Designing a minibinder against a Caldilineaceae pRiA4b ORF-3 family protein

The binder covers a face of the target built mainly from strands, bordered by loops and a helix, where hydrophobic side chains lie among charged ones. The target is a plasmid pRiA4b ORF-3 family protein from unclassified Caldilineaceae, possibly just one domain of it.

Target sequence: MPSTSFLLRVDLQGASPKIWRRFFVPPSITLPELHRVVQAVMGWHRPRSWHFVIRRKCYPDTELMSEGSDMAKVALCSLVGRRGMIFQYICQFEDTWKHRLTLSNDHFDSSKLDVDTMCVAGEGACPPRDVGGIEGYVEFLRAFEDPEHPDHYDILDEFGEDFDRDEFYLDRINASLRALT

Starting binder, 64 residues: QDKEAEEVLEIFEEAVKKSKSPYREVYKLFAENFKSEFGDNPEMLDSLQAVIETIRKEQKKQKQ

Modelled complex:
Amino acid sequence: MPSTSFLLRVDLQGASPKIWRRFFVPPSITLPELHRVVQAVMGWHRPRSWHFVIRRKCYPDTELMSEGSDMAKVALCSLVGRRGMIFQYICQFEDTWKHRLTLSNDHFDSSKLDVDTMCVAGEGACPPRDVGGIEGYVEFLRAFEDPEHPDHYDILDEFGEDFDRDEFYLDRINASLRALT
Amino acid sequence: QDKEAEEVLEIFEEAVKKSKSPYREVYKLFAENFKSEFGDNPEMLDSLQAVIETIRKEQKKQKQ
């Protein structure tokens, strides 16, 4: 097992209150693997496409590209390696969701743990995937949380009644991460 | 040398000592990693604060 890990923070861009996760990964993680980790820590499922923007270069969803793209094999540590570096992850459903990733520690000593990937903290629920991006999420919450809102019951009918904007369950996230291996 | 960092670390270590979380050993690693970079990593300071809040929320649930 590697003696050090990358400690990352992901923030859903534009969210207020903040929606974020803190997790560690091996520095050798590839971008398709990191995509799956970000999906799992956030709570996203089955986007139509995704990409990273790192040092002003786009690294697209290799599952949508032809076989033979070298981008599918690119390790994160070859692209970022200095704490404080920021890059983006974008995933697409009907709406686009932009995330900011921060390399918080480039030599986090996780050698005493049995796993190379784990979520350790976070805040805020993942938005419903098709509410209209961040702006739509704001309007969704207004309608969902106010029974007097004219769209209240339509929102409940479409998205269900049990959404909790503050939901964060570390054990569920880490079960999802373990399932990726 | 940074009073804020020292105070946060002290609070963090007390919270971890009292914690019954299955993540207690992971939290100890945060303190160890922060000490190796003492006063020089604002992201690790933020990480300690986030874990303190996580521990406090879990303790509140356990008292219900």

Every structure and every change in binding described here comes from computation, not experiment. Each design is made from the best one so far, called the reference, and compared with it. Swaps always name binder residues.

1. What does Y23L, in a binder loop, do to the starting design? Predicted binding is weaker. The tyrosine rests against target M118 and L170 and hydrogen-bonds to D171 and N174. Leucine is hydrophobic but cannot make those side-chain bonds, which may explain the loss, although the variant has no reliable pose to inspect. The reference stays.

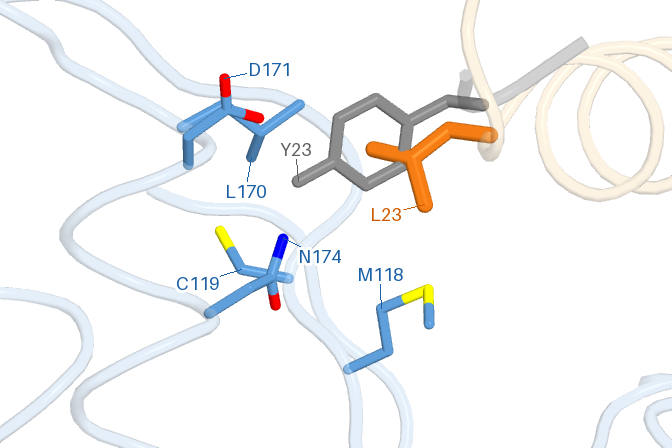
Y23L near target M118, L170, D171 and N174, with the old side chain gray, the new one orange and target residues blue. These views use one predicted model apiece and draw its polar contacts as dashes; the text counts only contacts that most of the models share.

2. How does A50Y, in helix 3, fare? Computed binding goes down, and the swap is dropped. The small alanine lies against target W20. Tyrosine may be too bulky for that spot, but its placement is uncertain.

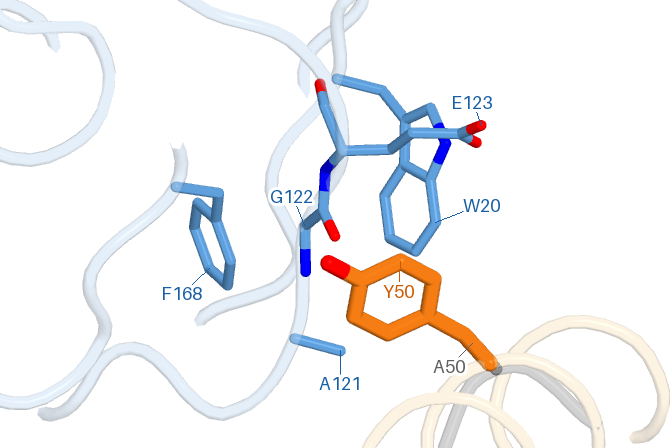
A50Y laid onto the earlier design's pose, near target W20, A121, G122 and E123.

3. What happens with Y23W? The design is predicted to bind far more weakly, so tyrosine remains. No dependable pose emerges. Tryptophan is aromatic and can donate a hydrogen bond, but its larger ring probably cannot reproduce the way tyrosine meets target D171 and N174.

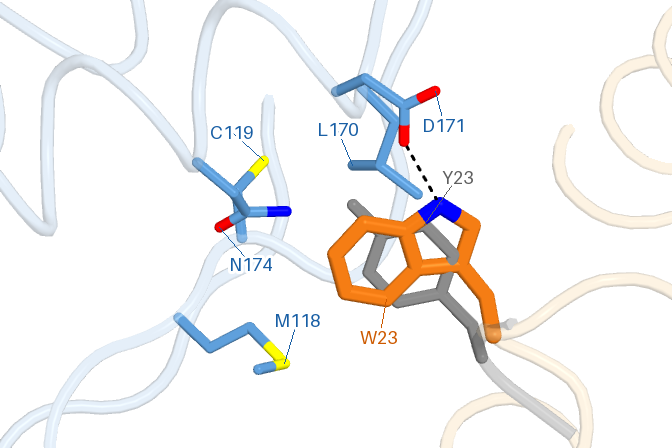
Y23W beside target M118, L170, D171 and N174.

4. What comes of N33V, in helix 2? It brings a predicted gain and becomes the reference. Asparagine lay against target F108 and D109, hydrogen-bonding to the D109 backbone. Valine gives up that bond and nestles against N105 and F108, while binder L29 also reaches F108. Other contacts rearrange, and binder D40 loses its salt bridge to target R83. Compact hydrophobic packing around F108 seems to outweigh the lost polar contacts.

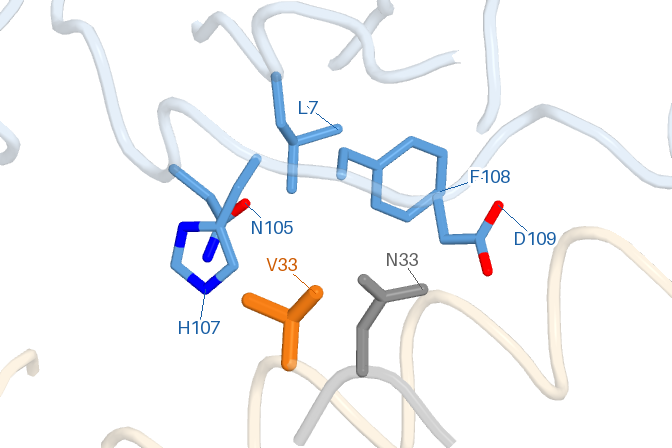
N33V among target L7, N105, F108 and D109.

5. Does D46I, in helix 3, change the picture? Predicted binding is much weaker, and the reference stands. Aspartate formed a salt bridge with target K18, whereas isoleucine only grazes R9 and R22. Binder E43 also loses its backbone hydrogen bond to R9 and its salt bridge to R100. A hydrophobic side chain appears poorly suited to this positively charged patch.

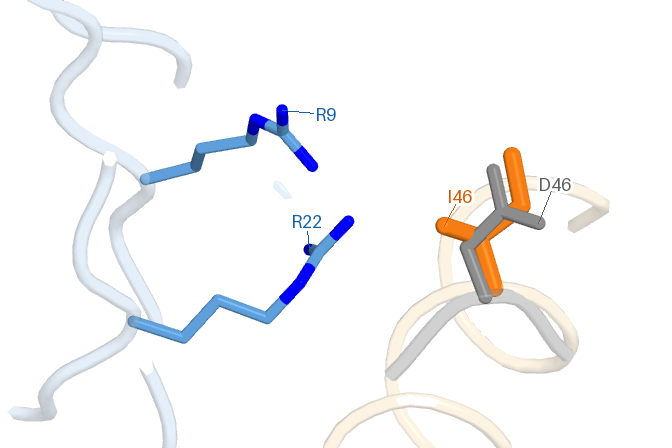
D46I near target R9 and R22, with the old binder laid onto the new pose.

6. What is the effect of L29F, in helix 2? Computed binding falls sharply, so leucine is kept. It fits against target F108 and L113. Phenylalanine is also hydrophobic, but its rigid ring may be the wrong shape for the space. Without a trustworthy pose, that remains a guess.

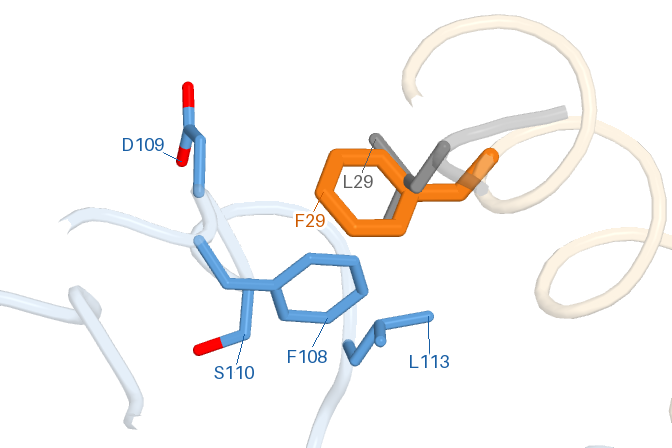
L29F beside target F108, D109, S110 and L113.

7. How do Y23F+V51A perform together? They give a large predicted loss, and neither is carried forward. Phenylalanine lacks the hydroxyl that lets tyrosine hydrogen-bond to target D171 and N174, and V51, in helix 3, only brushed V120 and A121. The missing hydroxyl would fit the earlier results at position 23, but the pose is uncertain and the two effects cannot be separated.

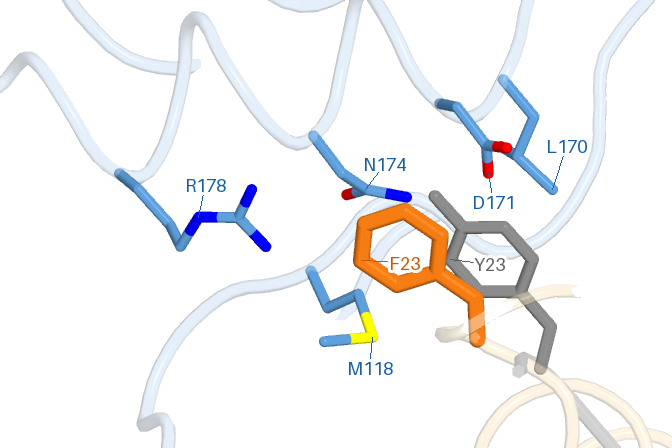
Y23F near target M118, L170, D171 and N174.

8. What follows from S47H, in helix 3? The design is predicted to bind much more weakly and is set aside. Serine sits against target W20 and hydrogen-bonds to R22. Histidine can form hydrogen bonds too, but its ring may crowd these large neighbours. The model cannot place this variant with confidence.

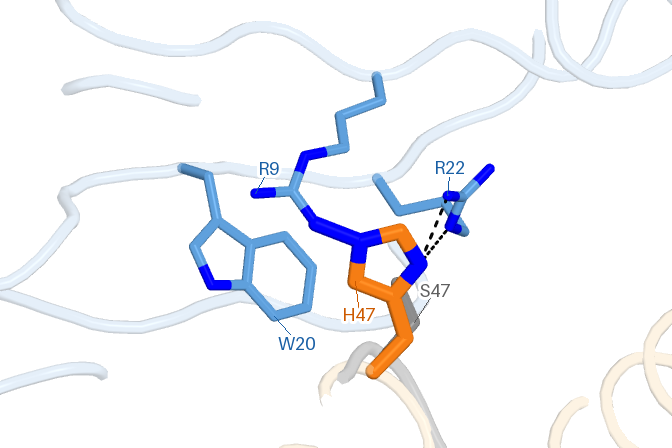
S47H beside target R9, W20 and R22.

9. What about A50S+E53R, both in helix 3? Predicted binding is stronger, and both swaps enter the reference. Serine keeps alanine's contact with target W20 and adds a hydrogen bond to the G122 backbone. Glutamate 53 had no lasting contact, whereas arginine forms a salt bridge with target E123. Binder D46 also gains a salt bridge to R9 and contact with W20. Both swaps look chemically suitable, but neither can be credited alone.

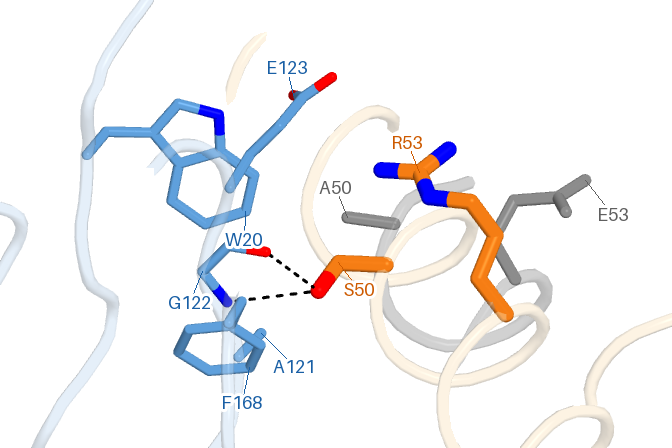
A50S+E53R near target W20, A121, G122 and E123.

10. Where does F30I, in helix 2, lead? Computed binding goes up, making this the new reference. Phenylalanine lay against target L7 and R22. Isoleucine keeps L7 and exchanges R22 for F108 and V120, while binder V26 gains contact with F24. The smaller, branched side chain seems to settle better into this hydrophobic patch.

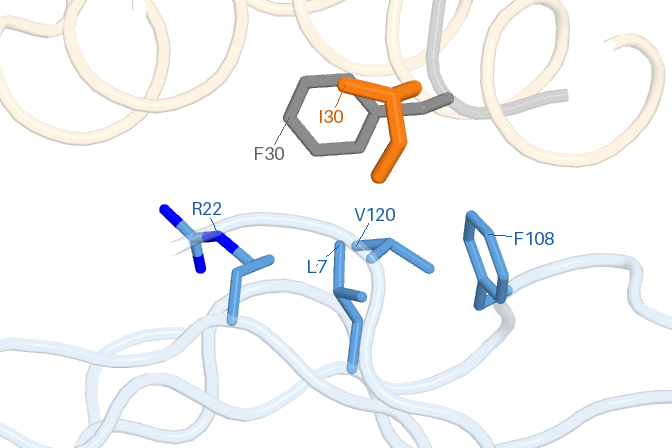
F30I among target L7, R22, F108 and V120.

11. How does V33Q compare with the reference? It produces a steep predicted loss, so valine stays. Valine touched target L7, N105 and F108. Glutamine keeps L7 and N105, even hydrogen-bonding to the latter, but leaves F108, as do binder V26 and I30. As with the original asparagine, a hydrogen bond here appears to be worth less than good hydrophobic packing.

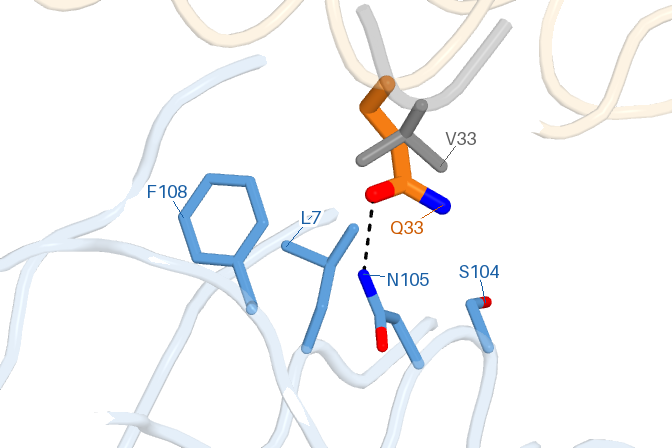
V33Q beside target L7, S104, N105 and F108.

12. What results from V26N+K61A, in helices 2 and 3? Predicted binding is far weaker, and both are discarded. Valine was surrounded by target F24, F108, L113, M118 and V120. Asparagine retains only M118 of these and hydrogen-bonds to D114. The binder shifts, and its Y23 loses the bonds to D171 and N174. Position 61 has no consistent target contact before or after, so V26N is the likelier cause, though it is not tested alone.

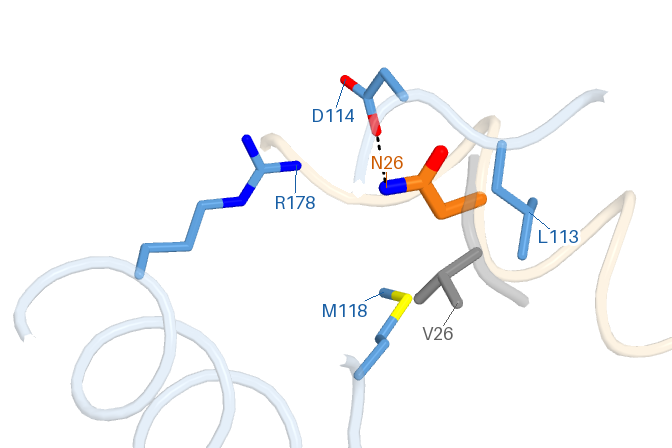
V26N near target L113, D114 and M118, with the old binder laid onto the new pose.

13. What do L29K+V33Q do? Computed binding drops a long way, leaving the reference unchanged. Lysine keeps leucine's contact with target L113 but loses F108. Glutamine leaves L7 and N105, touching F108 and hydrogen-bonding to the D109 backbone. The binder moves, again breaking the Y23 bonds to D171 and N174. Since V33Q alone gives a large predicted loss, lysine's share is unclear.

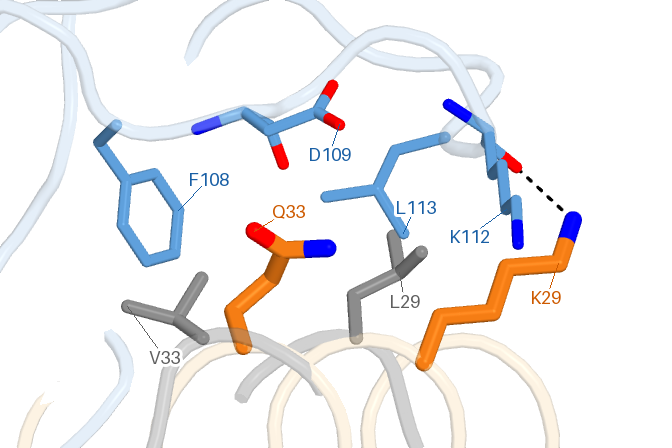
L29K+V33Q near target F108, D109, K112 and L113, with the old binder laid onto the new pose.

14. How do E43N+D46E, both in helix 3, turn out? This design is predicted to bind far more weakly and is not kept. In the reference, E43 forms a salt bridge with target R100, and D46 pairs with R9 and K18. Asparagine removes a negative charge, while glutamate carries one farther out. Either could matter, and no reliable pose is available to distinguish them.

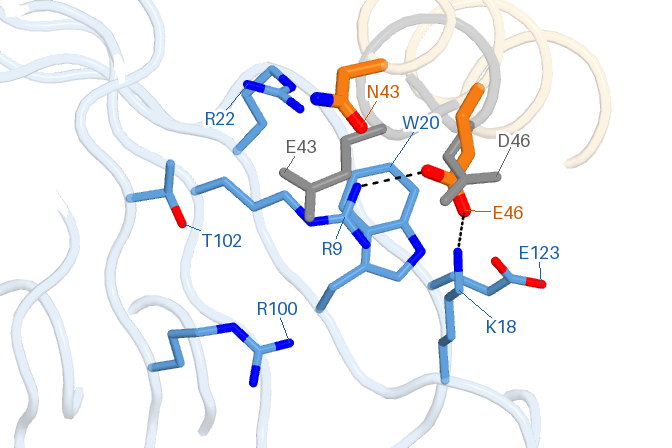
E43N+D46E near target R9, K18, W20, R22 and R100.

15. And D46E by itself? The predicted loss is large, so aspartate is retained. Glutamate preserves the salt bridges to target R9 and K18 and adds a hydrogen bond to W20, but it approaches the like-charged E123. Binder V26 and L29 also lose contact with F108. Repulsion and disturbed packing may be responsible, suggesting that length matters here as well as charge. E43N is therefore not needed for a loss of this size.

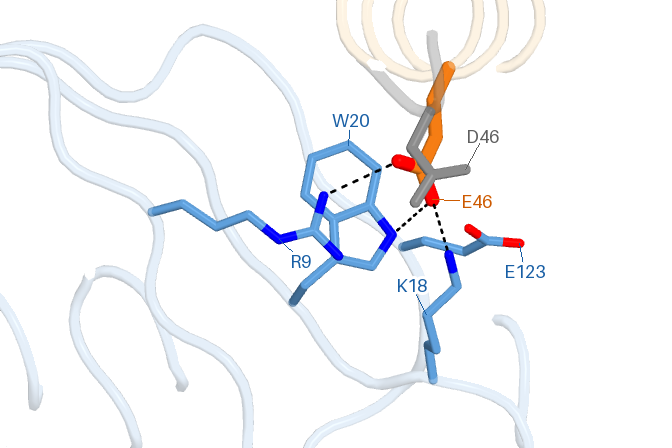
D46E beside target R9, K18, W20 and E123.

The best design overall is design 10, carrying F30I+N33V+A50S+E53R. It is predicted to bind far more tightly than the starting design, and its interface is modelled with confidence.

Final sequence: QDKEAEEVLEIFEEAVKKSKSPYREVYKLIAEVFKSEFGDNPEMLDSLQSVIRTIRKEQKKQKQ

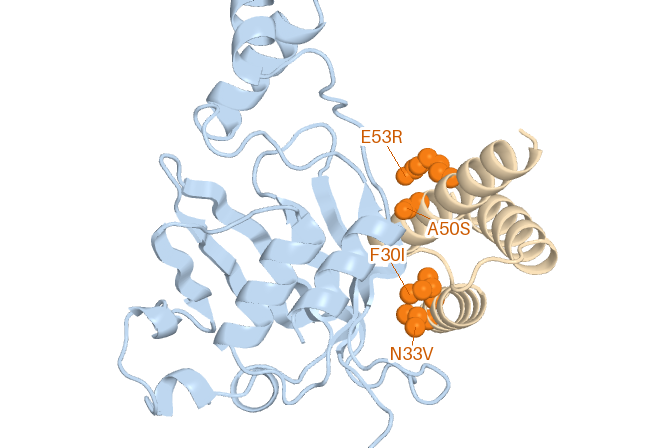
The whole final complex, with the target pale blue, the binder pale orange and side chains that differ from the start as orange spheres.

For this target, the predictions favor compact aliphatic side chains on helix 2, with binder V26, L29, I30 and V33 covering the patch around target L7, F108, L113 and V120. In the binder loop they favor Y23, which combines packing with hydrogen bonds to target D171 and N174.

On helix 3, they favor the short, acidic D46 facing target R9 and K18, and the small, polar S47 near R22. Binder S50 and R53 are favored as a pair, beside target G122 and E123. Binder E43 also bridges to target R100, though its separate value is untested.

The predictions argue against bulky rings at binder positions 29, 30, 47 and 50, polar side chains in the hydrophobic patch, replacing Y23, and either lengthening D46 or making it hydrophobic.